Designing a minibinder against a gamma carbonic anhydrase family protein

The target is a gamma carbonic anhydrase family protein from Myxococcia.

Target sequence: MTSVILPYRGVLPTIDASAFVAPNTSLIGDIRVGAESSVWFGSTLRGDVQPILIGARTSIQDNSVIHATDGWTPTVVGDDCVVGHRVILHGCSIGNRVLVGMGAIVMDGVEVGDDVLIGAGAILTPRTKVPSGTMVLGAPGKVKRELSTEERVSILAGAQHYVAKTREYREILTSA

Starting binder sequence: MDWDQLQQFIVARDESPDGDKEFAEFLSEFAKQNEESREVAKLILEEMAKNGDKSGKEVLALLV

Predicted structure:
Amino acid sequence: MTSVILPYRGVLPTIDASAFVAPNTSLIGDIRVGAESSVWFGSTLRGDVQPILIGARTSIQDNSVIHATDGWTPTVVGDDCVVGHRVILHGCSIGNRVLVGMGAIVMDGVEVGDDVLIGAGAILTPRTKVPSGTMVLGAPGKVKRELSTEERVSILAGAQHYVAKTREYREILTSA
Amino acid sequence: MDWDQLQQFIVARDESPDGDKEFAEFLSEFAKQNEESREVAKLILEEMAKNGDKSGKEVLALLV
């Protein structure tokens, strides 16, 4: 059971040696995955029409899809993020310390700042701009309020939890 | 206890009169998992207490 890591037109994914890529994943083309980041089971990152840039200590949770629109914008995710289960990121820019709730869809041209919570199942329609430090809910996504300082700390702690979690899974997979 | 639940506890703070209490209780249960989880939960509860959150203060006191 292995991941599928393929070049597209001569460009191969660049994955930091410390990053964790689970089995049953597909990473194609111009993809960069930073230090201590992780791509979890069933996820597909396809960098064939725009680059996909994933920062450090960021987890891309199970069954998520990252792509983009040819001729528009790359997909960028910053540091210390948790991209929840079954999320779609398509041509968007996401800052640091962002929790993207499970099942959310973040469309082309969306710009998300730092310290943001995107609620589970939210749909951020094209070109939506989300200020740093806020919570966005719904379909279409609307800013609900600012996050408190303890909420920002807990989002960062969640990202750090998944960095630690990868060590456990590396052991499980090497002993299988 | 799972960090996947984090956002639902954050959202509940706006939608339930017990939301702050439920957030603090989530952290209390998380703290029981191991020493690392306890340290993380304590850090967040300390921030809640600093911001005047009554439930955060009460739960933090029980961790000591």

Nothing here is measured in an experiment: all structures and effects on binding are computational predictions.

What happens when the starting binder, our first reference, takes R13Q and F23Y? Its Arg13, on helix 1, forms salt bridges with target Glu150 and Glu151, while its Phe23, on helix 2, grazes target Glu150 and Ser154. Computed binding goes down sharply, and no reliable pose emerges. Losing the positive charge beside the glutamates is the likely cause, though the tyrosine may share the blame.

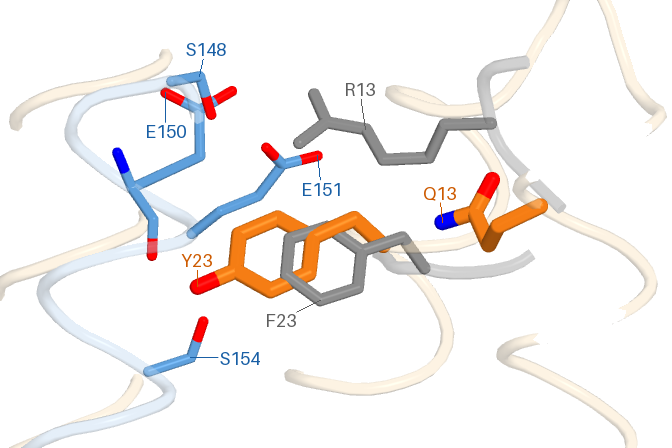
R13Q and F23Y laid onto the reference pose near target Glu150, Glu151 and Ser154, with old side chains gray, new ones orange and target residues blue. The close-ups each come from a single predicted structure, whose polar contacts are dashed; the discussion ignores those that don't recur across predictions.

How about D4G with I44V? Binder Asp4, on helix 1, hydrogen bonds to target His85 and Tyr162 and rests against Met102. Binder Ile44, on helix 3, meets target Ser154. The design comes out about level in the prediction, so the reference stays. The glycine gives up the hydrogen bonds, while the valine touches target Val153 and Ser154. New contacts may compensate: binder Trp3, Phe30 and Glu36 now reach target Ser154, His161 and Ala164, respectively.

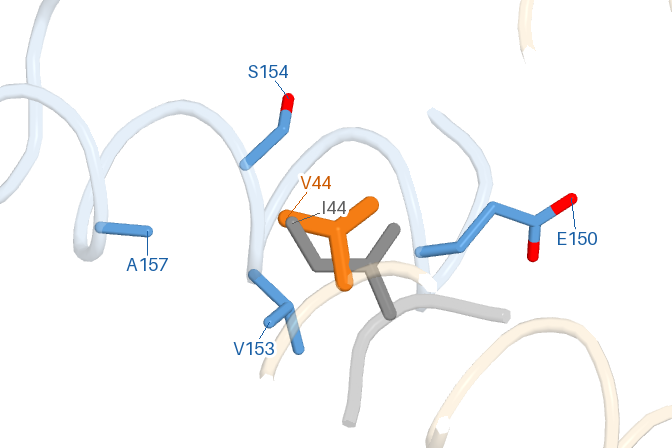
I44V beside target Glu150, Val153, Ser154 and Ala157.

What does D14I do? The binder's Asp14, on helix 1, lies against target Arg145 and forms a salt bridge with it. The modelled interface deteriorates badly, leaving the binder without a convincing placement. Isoleucine cannot pair with arginine's charge, which suggests that this salt bridge is an important anchor.

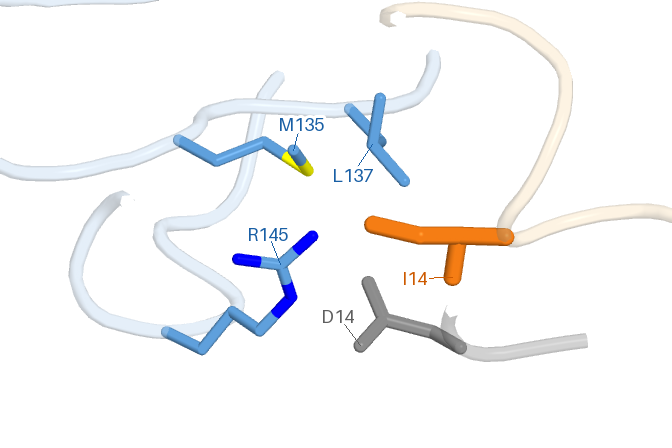
D14I near target Met135, Leu137 and Arg145.

And L6N, at a helix 1 leucine that leans on target Ser154? This design comes out far behind in the prediction, with no dependable pose. Asparagine is polar and a poorer helix former than leucine, so it may unsettle the helix that presents much of the binding face.

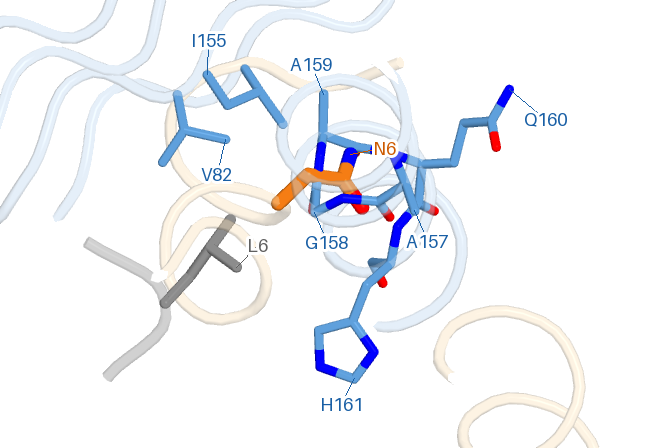
L6N laid onto the reference pose, with target Ile155, Ala157, Gly158 and His161.

What if W3F and Q7F arrive together on helix 1? Binder Trp3 covers target Ala157, Gly158 and His161, and binder Gln7 touches target Leu99. The modelled interface improves, and this design becomes the reference. Binder Phe3 keeps the tryptophan's partners, while Phe7 keeps target Leu99 and adds Ser154 and Ile155. Binder Asp4 loses its hydrogen bond to target Tyr162. An aromatic ring plausibly suits the leucine and isoleucine surface better than glutamine does, but neither mutation is tested alone.

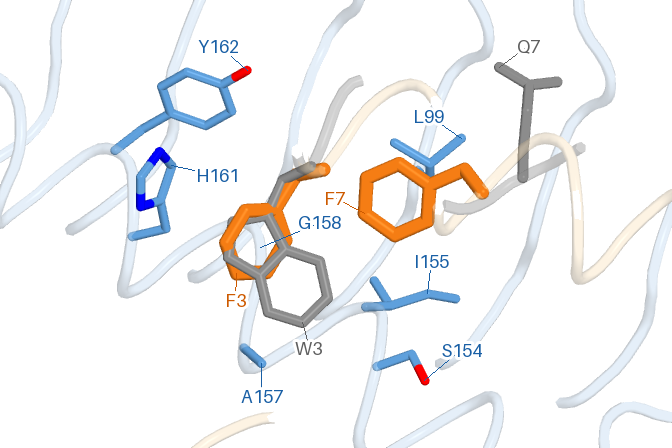
W3F and Q7F among target Leu99, Ser154, Ile155, Ala157, Gly158 and His161.

How does L6M fare, replacing the binder leucine that rests on target Ser154? Computed binding goes up, and Met6 joins the reference. The methionine only brushes that serine, so direct contacts do not explain the gain. Unlike asparagine, it is nonpolar and comfortable in a helix, and its flexibility may help its neighbors settle.

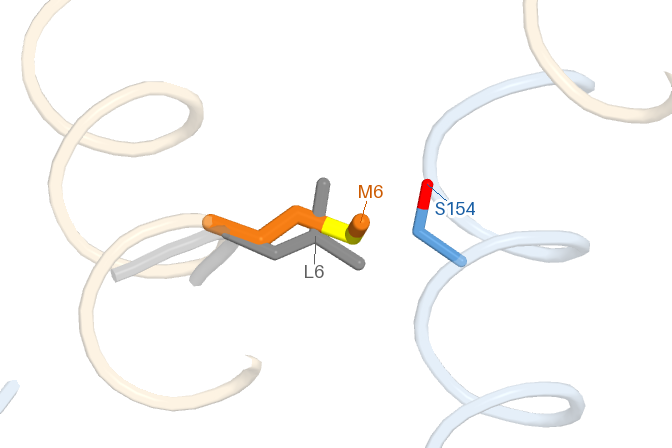
L6M beside target Ser154.

What comes of K54E, a charge reversal on binder helix 4, where the lysine has no lasting contact with the target? Computed binding is essentially unchanged, and the mutation is not kept. The glutamate finds no steady partner either, so the position probably lies too far from the interface for this swap to matter.

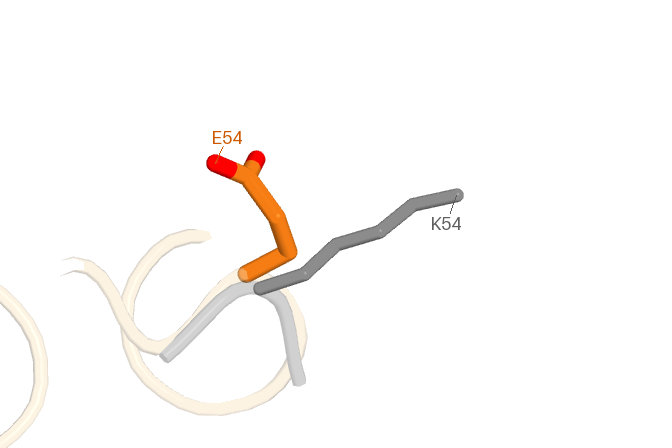
K54E, with no target residue close enough to draw.

Where do D4Y and F7K lead? Binder Asp4 hydrogen bonds to target His85 and touches Met102, while binder Phe7 sits against target Leu99, Ser154 and Ile155. The design falls far behind in the prediction and has no trustworthy pose. Lysine would bring a charge onto a largely nonpolar patch, and tyrosine may crowd the aspartate's site. Either could be responsible.

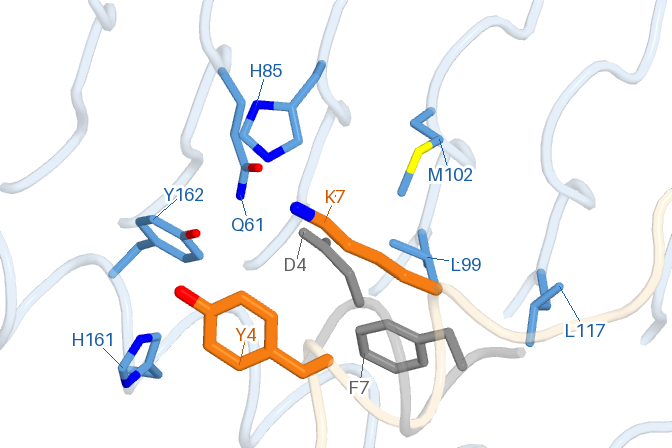
D4Y and F7K near target His85, Leu99, Met102 and Tyr162.

What about I10W with E36Q? On helix 1, binder Ile10 contacts target Leu117 and Glu151. On helix 3, binder Glu36 now lies against target His161 and hydrogen bonds to it. The modelled interface deteriorates severely, and the binder's placement becomes uncertain. Tryptophan may be too bulky for the isoleucine's space, although removing the glutamate's charge could also contribute.

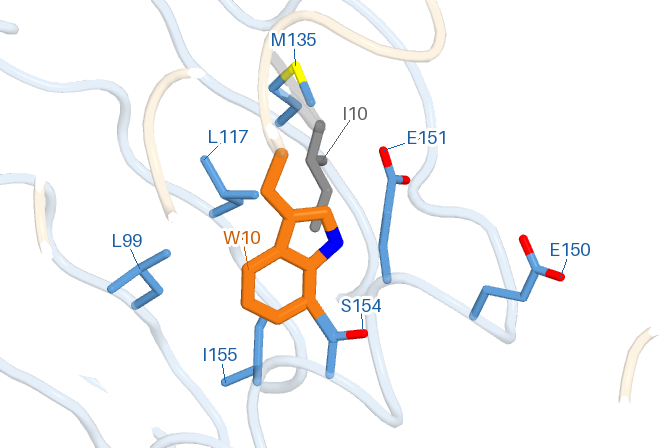
I10W among target Leu117, Met135, Glu151 and Ser154.

How do D4G and E36P play out, given that the binder's aspartate engages target His85 and Met102 and its glutamate engages target His161? Computed binding goes down steeply. Neither new residue keeps a steady contact with the target. Glycine was tolerated earlier in a different background, so suspicion falls on proline, which tends to disrupt helices, or on releasing both histidines at once.

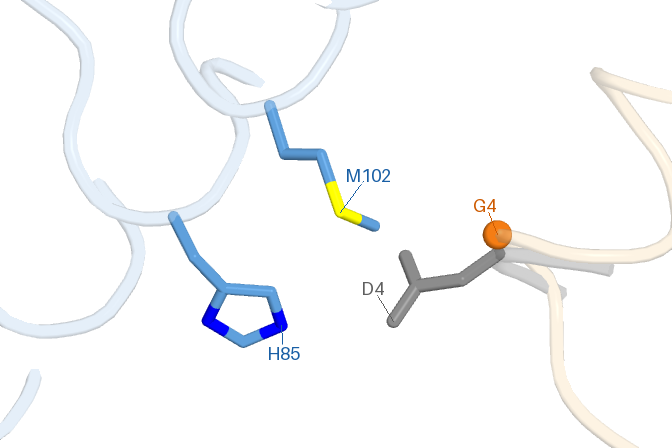
D4G beside target His85 and Met102.

What follows from I44R and E47R on helix 3? Binder Ile44 touches target Glu150 and Ser154, and binder Glu47 hydrogen bonds to target Thr149 while lying against Glu150 and Val153. The pair comes out far behind in the prediction, without a credible pose. Arginines might seem a natural match for the nearby glutamate, but their long side chains may not fit where the helices meet. Their separate effects are unknown.

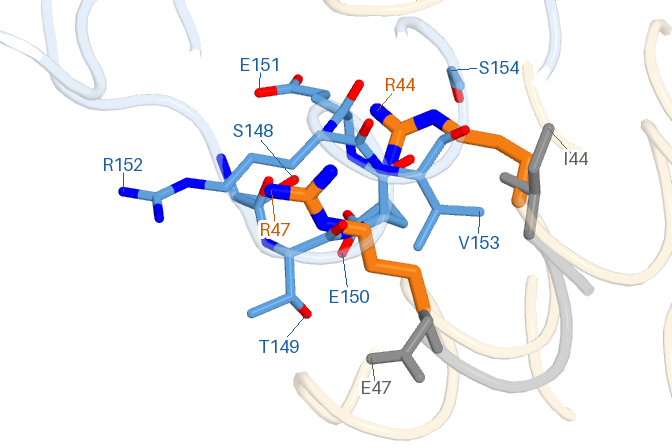
I44R and E47R laid onto the reference pose near target Thr149, Glu150, Val153 and Ser154.

And S16E together with L43F? Binder Ser16 sits in a loop with no regular target partner, and binder Leu43, on helix 3, just skims target Val153. The modelled interface deteriorates greatly, and no clear pose remains. Such light contacts offer little explanation. The ring might crowd the interface, or the added charge might disturb the loop.

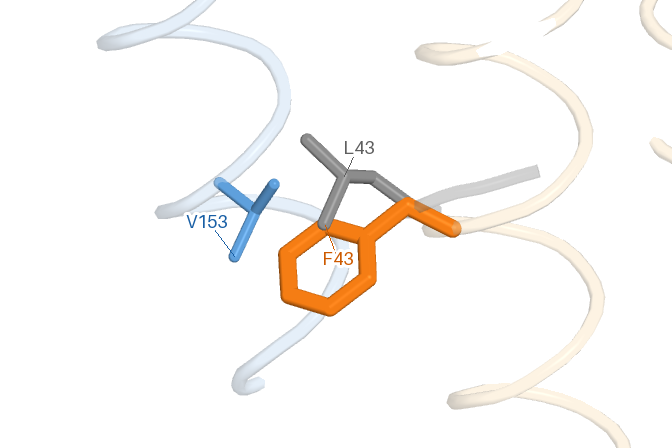
L43F beside target Val153.

What does I10K do by itself, at the binder isoleucine that meets target Leu117 and Glu151? Computed binding goes far down, and the binder cannot be placed with confidence. Lysine could in principle pair with the glutamate, but the site seems to prefer isoleucine's particular compact, nonpolar shape.

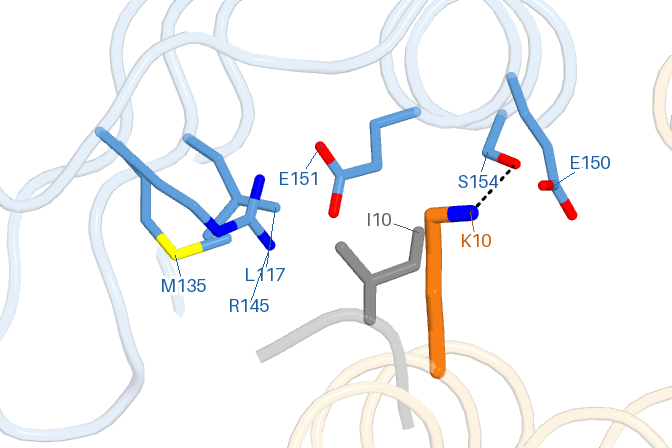
I10K near target Leu117, Met135, Arg145 and Glu151.

What happens with F3A and V11A on helix 1? Binder Phe3 spreads over target Ala157, Gly158 and His161, and binder Val11 touches target Leu137. In the prediction this design lands far behind, with no settled pose. Alanines probably leave both patches poorly covered, especially around the target's glycine, which has no side chain to fill the gap. The loss cannot be assigned to one mutation.

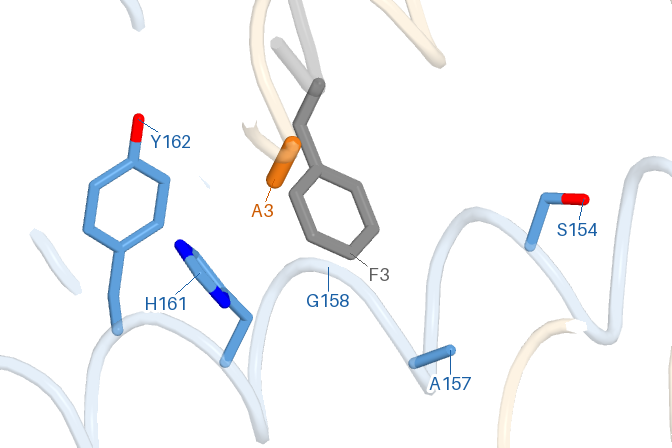
F3A facing target Ala157, Gly158 and His161.

What if I10K is paired with E36R? The binder's isoleucine contacts target Leu117 and Glu151, and its glutamate hydrogen bonds to target His161. The modelled interface deteriorates heavily, again with no reliable placement. I10K alone had this effect, so the result says little about the arginine.

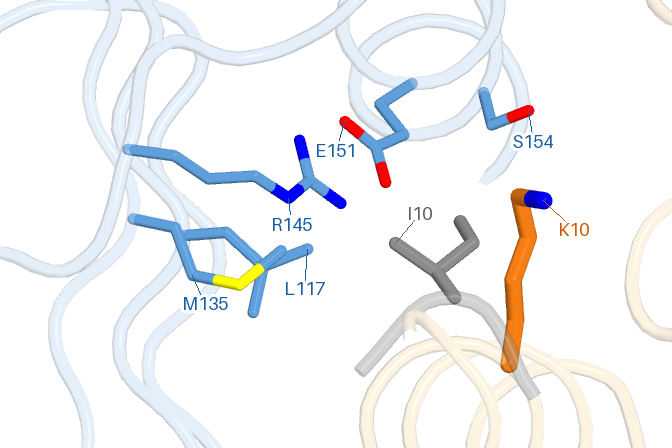
I10K with target Leu117, Met135, Arg145, Glu151 and Ser154.

How does the combination of F7Y and L43A do? Binder Phe7 rests on target Leu99, Ser154 and Ile155, while binder Leu43 only grazes target Val153. The design comes out ahead in the prediction, and both mutations enter the reference. Binder Tyr7 keeps the ring's contacts and adds a hydrogen bond to the backbone of target Ser154. The alanine still grazes target Val153, and binder Val11 gains target Met135. The new hydrogen bond is an appealing explanation, but the smaller side chain on helix 3 may help too.

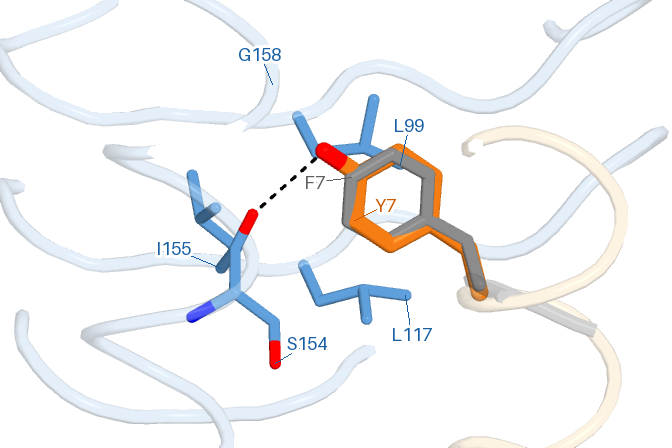
F7Y among target Leu99, Ser154 and Ile155.

What is the effect of Y7F with E47A? Binder Tyr7 has its ring contacts and the bond to target Ser154, and binder Glu47 hydrogen bonds to target Thr149 and touches Glu150. Computed binding goes down by a wide margin. Both positions keep their packing partners but lose their hydrogen bonds. Binder Asn51 also loses its bond to target Thr149, and binder Ile44 parts from target Glu150. Since phenylalanine served in earlier references, E47A may be loosening helix 3, though this design does not isolate it.

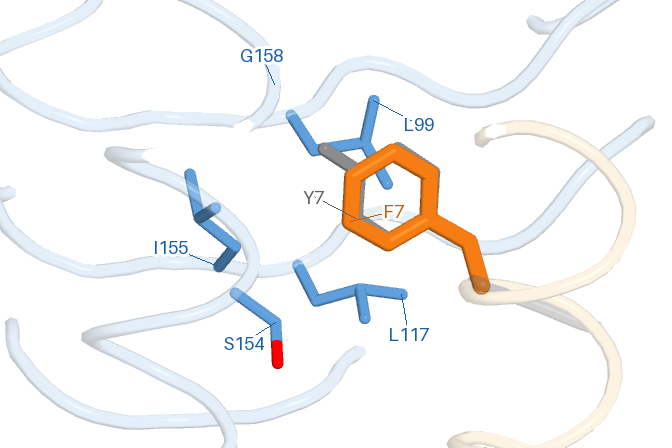
Y7F beside target Leu99, Ser154 and Ile155.

What about I10L, which swaps the binder isoleucine, now resting on target Glu151, for its isomer? The modelled interface deteriorates sharply. The leucine reaches target Leu117, Glu151 and Ser154, but binder Tyr7 loses its backbone hydrogen bond and its packing against target Ser154 and Ile155. Leucine branches farther from the backbone, and that shape appears to displace the tyrosine one helical turn away.

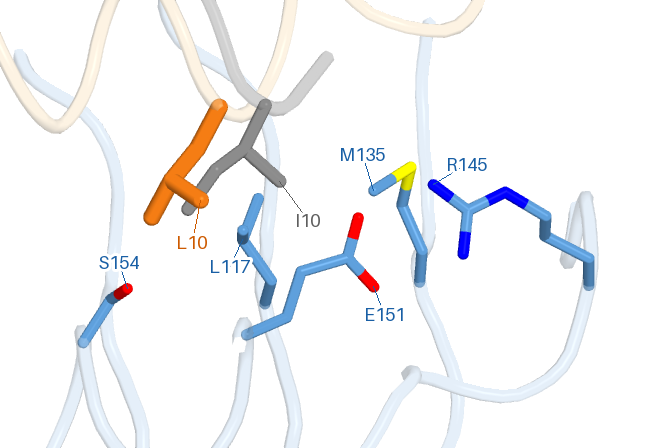
I10L near target Leu117, Glu151 and Ser154.

The best design overall carries W3F, L6M, Q7Y and L43A. It comes out far ahead of the start in the prediction, with a confidently modelled interface.

Final binder sequence: MDFDQMYQFIVARDESPDGDKEFAEFLSEFAKQNEESREVAKAILEEMAKNGDKSGKEVLALLV

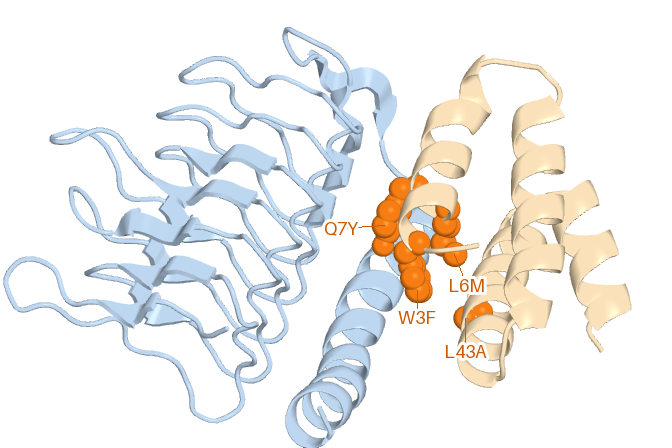
The final complex, with the target pale blue, the binder pale orange and side chains that differ from the start as orange spheres.

For this target, the predictions favor a binder whose helix 1 presents a mostly nonpolar face. It has an aromatic ring at position 3 over target Ala157, Gly158 and His161, and another at position 7 against target Leu99 and Ile155, where tyrosine can also bond to the backbone of Ser154. Methionine does best of the residues tried at binder position 6, isoleucine does best at 10, and valine at 11 covers target Met135 and Leu137.

Around that face, the predictions favor matched polar partners: binder Arg13 with target Glu150 and Glu151, and binder Asp14 with target Arg145. On helix 3, binder Glu36 bonds to target His161 and binder Glu47 and Asn51 bond to target Thr149, while binder Val40, Ile44 and Met48 supply nonpolar packing. Binder Asp4 bonds to target His85 but may be more negotiable.

The clearest things to avoid in the binder, by these predictions, are asparagine at 6, lysine or even leucine at 10, and trading Asp14 for isoleucine. Paired mutations warn, with less certainty, against shrinking positions 3 and 11, putting a charge at 7, removing Arg13 or Glu47, and adding proline or bulk to the contact face of helix 3.